# A nanobody on the helices of a DNA-binding protein

The surface I want to take you across was a patch of helices and connecting loops, where leucines and a tyrosine lay among lysines and glutamates. It belonged to a DNA-binding protein from Campylobacterota, and the sequence used may be just one domain of it. The binder was a nanobody. All the structures and binding effects I'll describe came from computation, and none from measurement.

Here is the target: MENAKPINPKKEKDATRLTTSKLAAQLEMKTNELNKKLVLLGYLEKKNKNFYLTQEGKKAGGTTKSTGTRAYVLWDASMLEKLKEPMA

And the starting nanobody: QVQLAETGGGLVQPGGARTLSCAASESISSLNLMGWYRQAPGKPRELVAEINTRDMILYGDSLKGRFTISRDNAANTVNLQMNNLAPEDTALYYCNAYLIPRSPLFNYWGQGTQVTVSS

Predicted starting complex, target first:
């Protein structure tokens, strides 16, 4: 590591995980469509126009993050593979 | 080891209707999310409809309300009623199921059934 600033470990962890919007983009879905699918799978629940991680979602690879006044869900990259349409 | 078998495909005239059925080797009440995808030649596979065990439904954007998904627990099938079919609906239709007993997520697909809309 040649004199570069240390990489923020939280940012490095976040780079291996995907927000719901980034996950949706890689699945070629609108974020709203993916949110609805995650509710149908039982990984999210919708309350007052917001989506919250369920215990099942946490077990499946979701983590709630907070950056000051906002909270959002980060998903393990493995969630991308699980949600992709299988190629027969 | 969930096996899914699609039936109901075939040739249909424009404006016609068809019902596809997906039979599962296990009870559909234990399959957390089931649904239909389709793929036309040279196009990406796209969502048609999904239904969970609480009858919550998600439809693909391109269907314009012409398709209806339902579960038939007595027949152990998930059915797709397709109305007012047009040539752009010609595709191979696949049944899909997710099983989430705990973790990890398991995803299963049928072999597909062809729907061809032509005169």
């Amino acid at each position: 590591m040649e004199n570069a600033k240390p990489i923020n470990p939280k940012k490095e962890k976040d780079a291996t995980r995907l927000t719901t919007s980034k996950l949706a983009a890689q699945l070629e879905m609108k974020t709203n469509e993916l949110n609805k699918k995650l509710v149908l799978l039982g990984y999210l629940e919708k309350k007052n126009k917001n989506f919250y991680l369920t215990q099942e979602g946490k077990k499946a690879g979701g983590t709630t993050k907070s950056t000051g006044t906002r909270a959002y869900v980060l998903w393990d990259a493995s969630m991308l593979e699980k949600l992709k349409e299988p190629m027969a | 080891q969930v096996q899914l078998a699609e039936t109901g495909g075939g040739l249909v005239q424009p404006g016609g209707a068809r019902t596809l059925s997906c039979a599962a080797s296990e009870s559909i009440s234990s399959l957390n999310l089931m649904g239909w995808y389709r793929q036309a030649p040279g196009k990406p596979r796209e969502l048609v409809a999904e239904i969970n065990t609480r009858d919550m439904i998600l439809y693909g954007d391109s269907l314009k309300g012409r398709f209806t998904i339902s579960r038939d627990n007595a027949a152990n099938t998930v059915n797709l009623q397709m109305n007012n079919l047009a040539p752009e609906d010609t595709a191979l239709y696949y049944c899909n199921a997710y099983l989430i007993p705990r973790s990890p997520l398991f995803n299963y697909w049928g072999q597909g059934t062809q729907v061809t809309v032509s005169s």

I'll number residues sequentially along each chain, without an antibody scheme. At the outset, the binder's L33 and Y98 rested against target K37 and L41, and its E50 formed a salt bridge with that same lysine. The binder's N52 and M56 met target L40, while its framework reached target K30, E85 and P86.

Each variant was made from the best design up to that point, which I'll call the parent sequence, and was compared with it.

## CDR1 and CDR3 around the target's leucines

With L33Q/I100R in place, the binder was predicted to underperform the parent sequence. L33, in CDR1, had lain against target K37, L40 and L41, and I100, in CDR3, against target L41 and Y43. The variant could not be placed reliably. Polar side chains probably suited this greasy patch poorly, though I can't divide the blame between them.

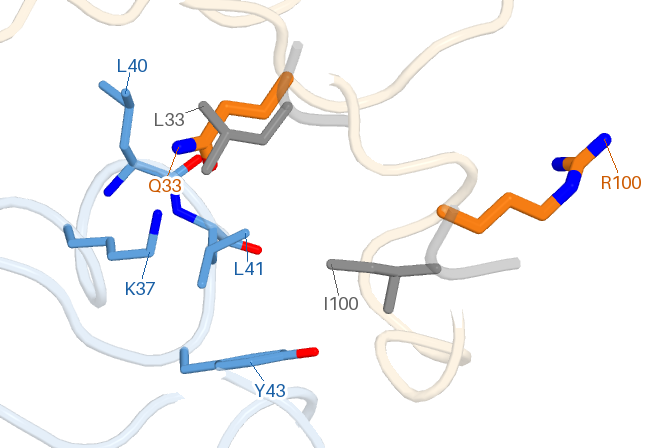
L33Q/I100R, with old side chains in gray, new ones in orange, and target K37, L40, L41 and Y43 in blue. The close-ups each come from a single predicted structure, whose polar contacts are dashed; some don't hold up in repeat predictions, and the text doesn't count them.

Following P104I, the binder was predicted to hold the target more strongly. The CDR3 proline had only grazed target K82, the isoleucine made no lasting contact, and binder I100 lost its contact with target L41. Those contacts don't explain the gain, although removing a proline may have let the loop settle differently. P104I was carried forward.

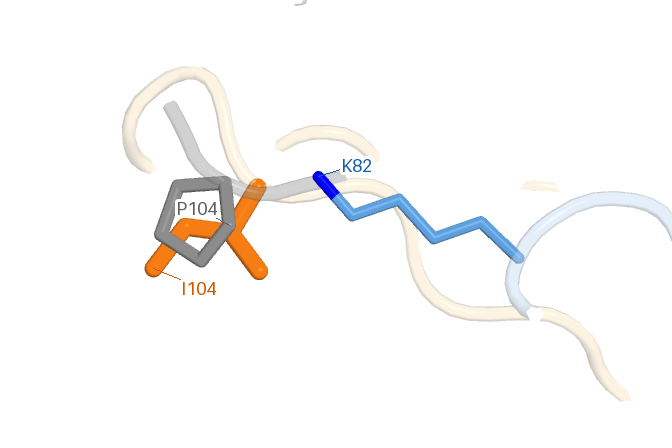
P104I beside target K82.

If I had to sum up the prediction for N32W in a word, it'd be worse. The CDR1 asparagine had merely brushed target L40, whereas tryptophan leaned on target L41 and hydrogen-bonded to the backbone of both leucines. The added contacts don't account for the loss; perhaps the bulky ring was awkward to accommodate.

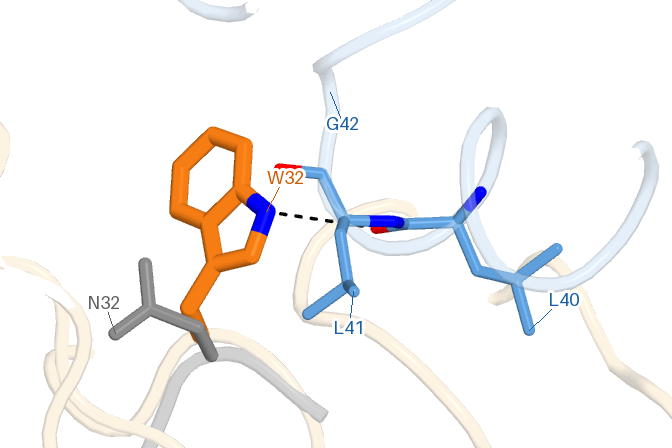
N32W with target L40, L41 and G42.

Between L33I and the parent sequence, the predicted advantage went to the parent, by a wide margin. Leucine had covered target L40 and L41, and with isoleucine no dependable binding arrangement emerged. Isoleucine is also hydrophobic but branches closer to the backbone, so I'd infer that shape mattered here.

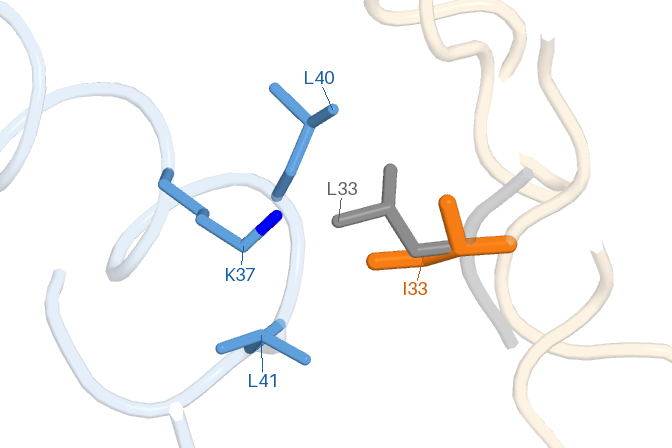
L33I with target K37, L40 and L41.

## CDR3 and the neighbouring helices

With S103W in place, the modelled binder fell short of the parent sequence. The CDR3 serine had been just within reach of target E56 and K59, and tryptophan settled against K59. An aromatic ring can lie well along a lysine, but this position may have had little room for one.

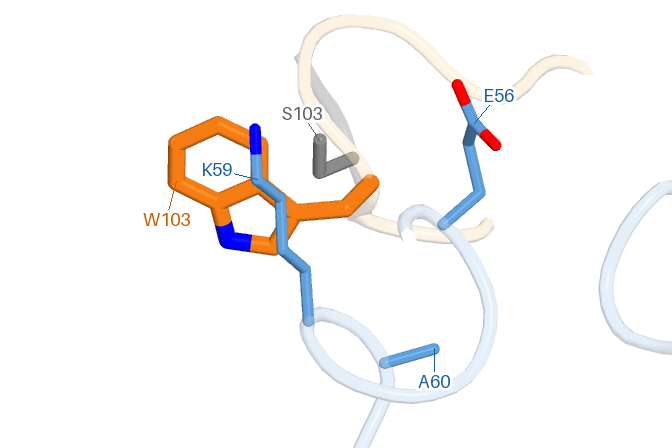
S103W near target E56, K59 and A60.

Following L105V, also in CDR3, computed binding was much weaker. Both side chains touched target K82, so no lost partner explains it. Valine is shorter and branches earlier, and it may have filled the space less well.

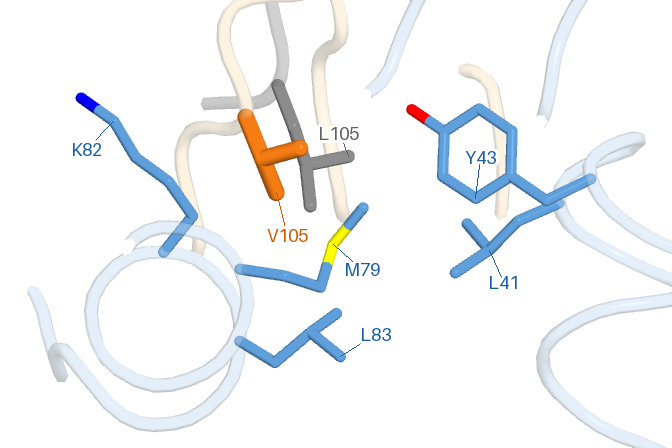
L105V among target L41, Y43, M79, K82 and L83.

My word for the predicted effect of N107I would be neutral. This CDR3 position gave up a hydrogen bond to the backbone of target K84 and only skimmed target K82. Meanwhile, the binder's framework residues R45 and Y94 gained contact with target M87, which possibly compensated. The substitution was not kept.

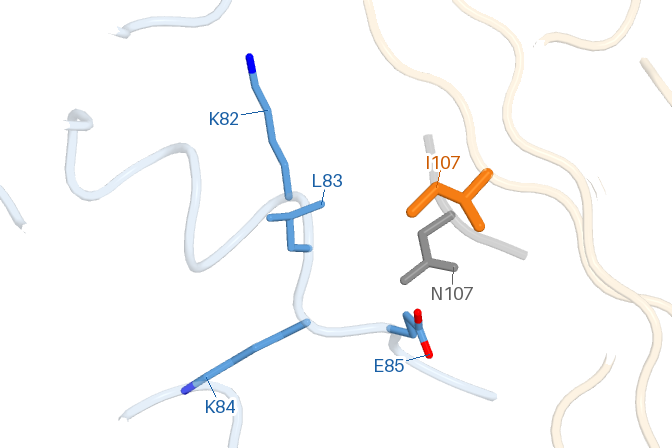
N107I alongside target K82, L83, K84 and E85.

I100L versus the parent sequence gave the computed advantage to the parent. Either side chain rested on target Y43, so the contacts leave the difference unexplained. Notice, though, that leucine and isoleucine again failed to stand in for each other.

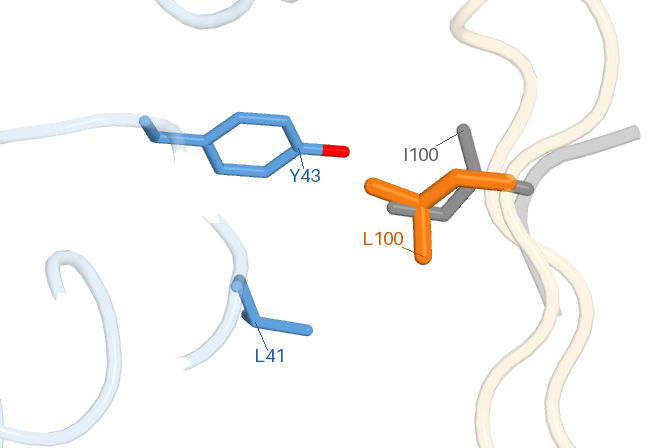
I100L with target L41 and Y43.

Carrying L105H, the binder was expected to bind less well than the parent sequence. Histidine kept leucine's contact with target K82, hydrogen-bonded to its backbone, and both touched and hydrogen-bonded to target Y43. Binder I100, however, lost its hold on that tyrosine. The new polar bonds apparently did not repay the loss of hydrophobic fit.

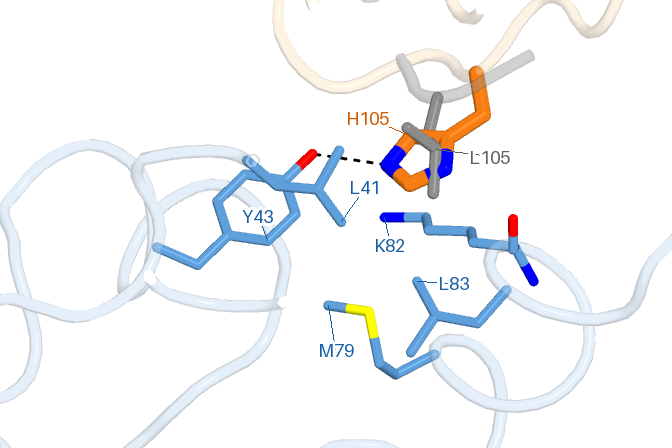
L105H among target L41, Y43, M79, K82 and L83.

## The central helix, CDR2 and the base of CDR3

Following L33A/S103V, predicted binding weakened. Alanine scarcely reached target L40 and L41, which leucine had covered, while valine sat more firmly on target K59 than serine had. Binder E50 and M56 picked up target L40 and V39, respectively, and binder D61 lost its salt bridge to target K30. I suspect the shortened side chain at 33, but neither substitution was tried alone.

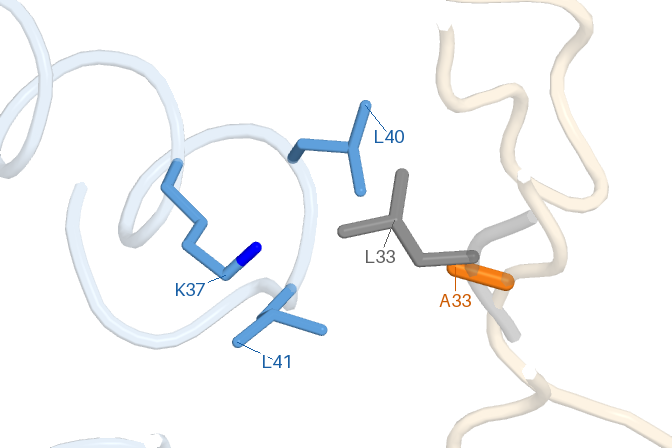
L33A with target K37, L40 and L41.

In a word, the prediction for T53N/D55G was neutral. Neither CDR2 position engaged the target consistently, before or after, which may be why the changes were tolerated. Binder Y98 and N107 gained hydrogen bonds to the backbone of target L83 and K82, respectively, without evident benefit, and the parent sequence stayed.

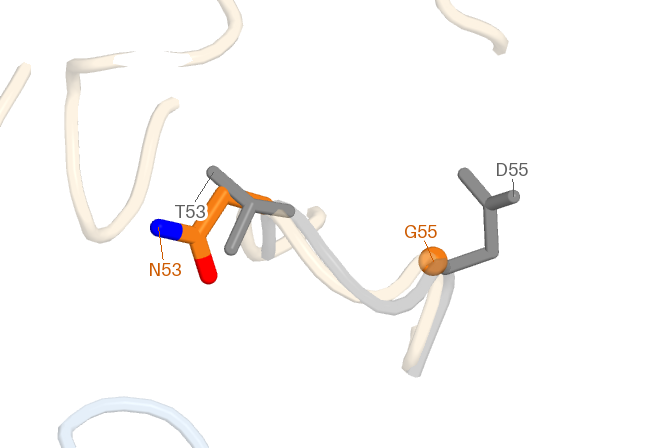
T53N/D55G, with no target residue near enough to draw.

When Y98R was set against the parent sequence, the parent had a large predicted advantage. This CDR3 tyrosine had hydrogen-bonded to target K37 and nestled against K37, L41 and L83. Arginine found a salt bridge with target E85 but brought its positive charge close to K37. Binder R45 lost its own bridge to E85, and binder D61 its bridge to target K30. Fresh contacts with target V39, L41 and A60 seemingly could not offset the repulsion and the missing ring.

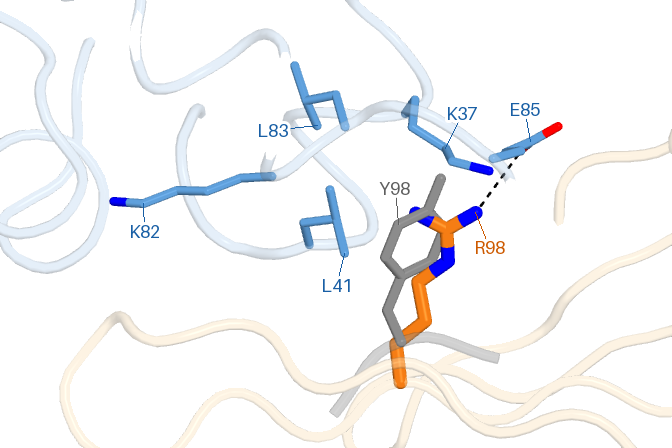
Y98R with target K37, L41, K82, L83 and E85.

With L105E in place, the modelled binder fell far behind the parent sequence. You might expect glutamate to pair with target K82, which leucine had touched, but it held on to nothing. Binder L33 and I100 regained target K37 and L41, respectively, while binder R45 stopped resting against target E85. I'd infer that position 105 relied on the lysine's hydrocarbon stem more than on its charge.

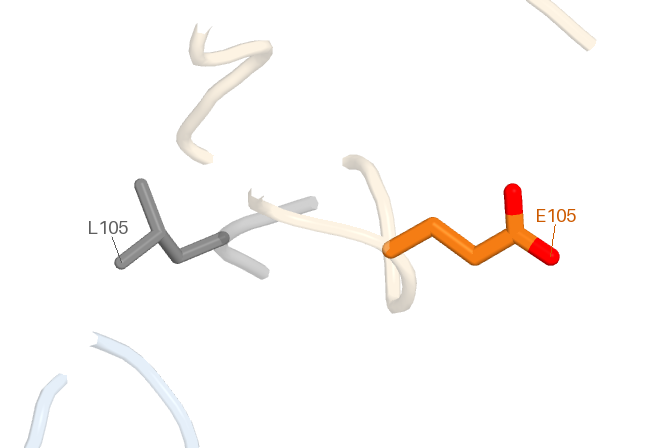
L105E, with the old binder laid onto the new pose and no target residue close enough to draw.

Following L99R, the binder was computed to bind more strongly. Neither residue at this CDR3 position kept in contact with the target, but binder Y98 and N107 both gained hydrogen bonds to the backbone of target L83. The benefit may have been indirect, through the shape of the loop, although similar bonds had appeared with T53N/D55G to no advantage. L99R joined P104I in the parent sequence.

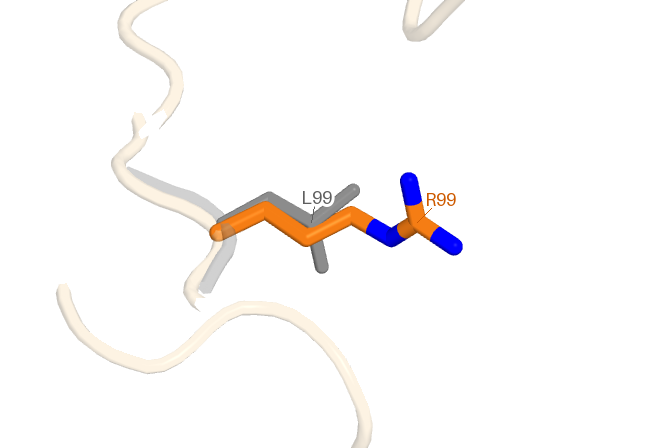
L99R, with no target residue within drawing distance.

For I57F, my one-word summary of the prediction would be neutral. Isoleucine and phenylalanine alike only brushed target L40 from CDR2, so the larger ring presumably had little to work with. The parent sequence kept its isoleucine.

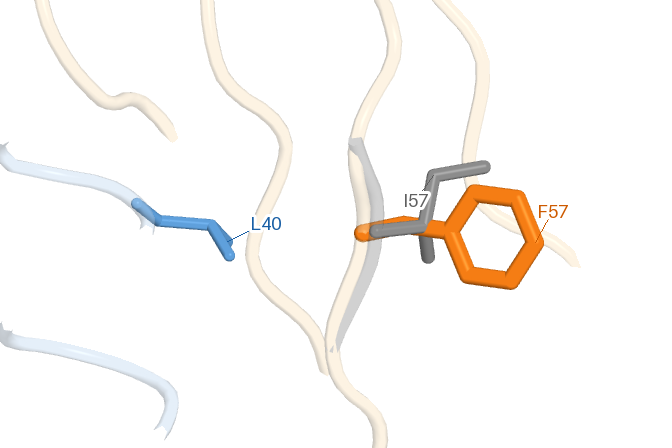
I57F near target L40.

## The CDR3 tip and the target's charged side chains

L105V, now tried against the parent sequence containing R99, left the parent far ahead in predicted binding. Leucine had reached both K82 and L83 on the target, whereas valine reached only K82. The binder shifted, its Y37 met target E85, and its N107 lost the hydrogen bond to the backbone of target L83. That again suggested a need for leucine's length.

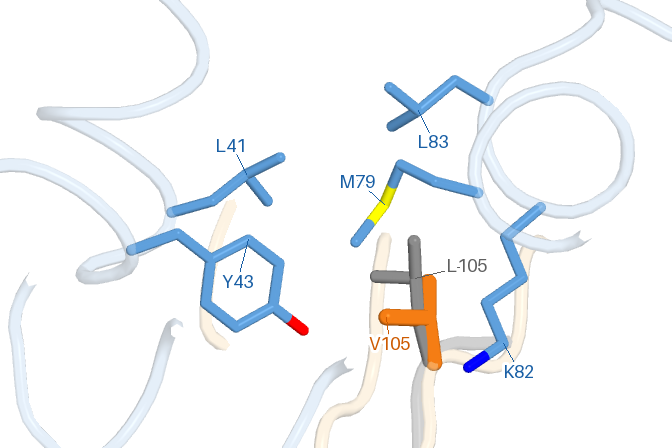
L105V with target L41, Y43, M79, K82 and L83.

With S103W placed in this same parent sequence, the binder was predicted to do much worse. By then serine hydrogen-bonded to target E56 and touched K59. Tryptophan gave up that bond, lay across target K59 and A60, and bonded through its own backbone to target Y43, while binder L105 gained target L41. Losing the bond to E56 may explain why the penalty was larger than before.

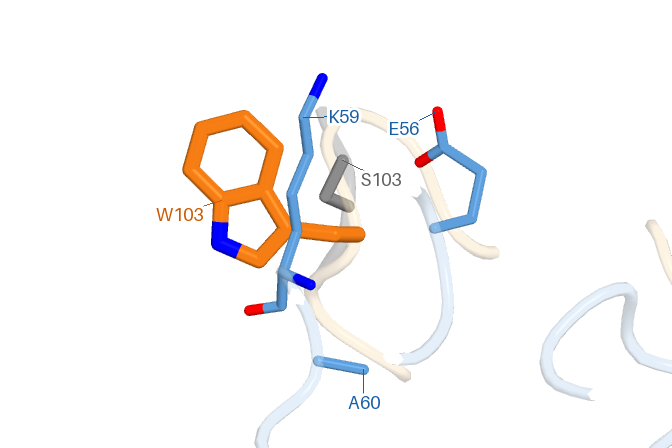
S103W with target E56, K59 and A60.

Following E50R/F106L, modelled binding was far weaker. E50, in CDR2, had formed a salt bridge with target K37. In the variant the binder sat in a different orientation, with arginine against target Q26 and L80 and hydrogen-bonded to Q26 and the backbone of target A77. Position 106, in CDR3, had no stable target contact either way. Reversing the charge opposite K37 seems the likelier cause, though it was never isolated.

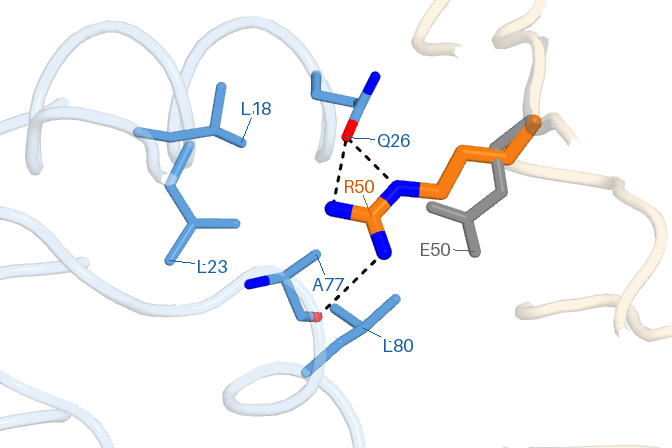
E50R, with the old binder laid onto the new pose, near target L18, L23, Q26, A77 and L80.

If I had to give the prediction for N32R/P101I one word, it'd be better. Where asparagine had hardly met target L40, arginine lay along target L41, hydrogen-bonded to its backbone and formed a salt bridge with target E56. Binder S103 lost its own bond to E56, and position 101, in CDR3, had no lasting contact before or after. Unlike the earlier tryptophan, arginine offered flexibility and a complementary charge, but removing the proline could also have helped. Both substitutions were kept.

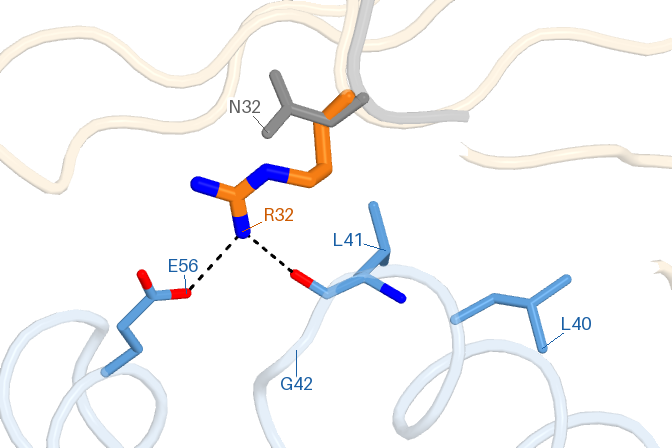
N32R with target L40, L41, G42 and E56.

## The whole interface

That made N32R/L99R/P101I/P104I the best design overall. It was predicted to bind far better than the starting nanobody, with moderate confidence in the modelled interface.

Its sequence was: QVQLAETGGGLVQPGGARTLSCAASESISSLRLMGWYRQAPGKPRELVAEINTRDMILYGDSLKGRFTISRDNAANTVNLQMNNLAPEDTALYYCNAYRIIRSILFNYWGQGTQVTVSS

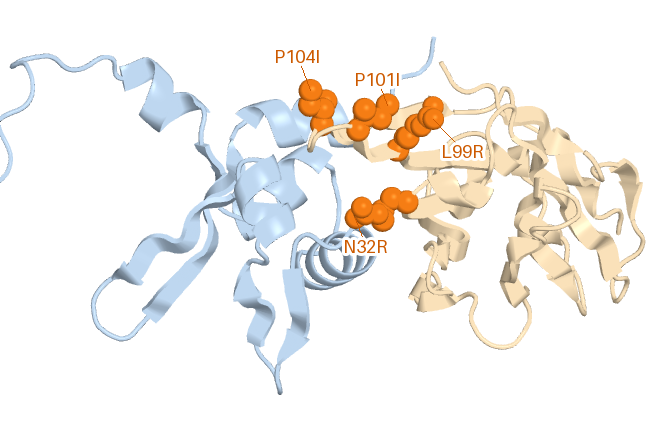
The final complex, with the target in pale blue, the binder in pale orange and the side chains that differ from the start as orange spheres.

So what did this target want? Over its K37, L40 and L41, the predictions favored a binder with leucine at 33, tyrosine at 98 and a negative charge at 50 facing the lysine. They favored isoleucine at 100 against target Y43, leucine at 105 against target K82 and L83, and a small serine at 103. Around that core, binder R45 and D61 formed salt bridges with target E85 and K30, respectively.

The predicted gains came with isoleucine at 104 and arginine at 99, neither in steady contact with the target, and with arginine at 32 reaching target E56, in company with isoleucine at 101. The predictions argued against positive charge beside target K37, tryptophan at binder positions 32 or 103, and polar or shortened replacements for the contacting leucines. Even swapping leucine and isoleucine was costly at 33 and 100, and extra contacts alone were a poor guide to a better design.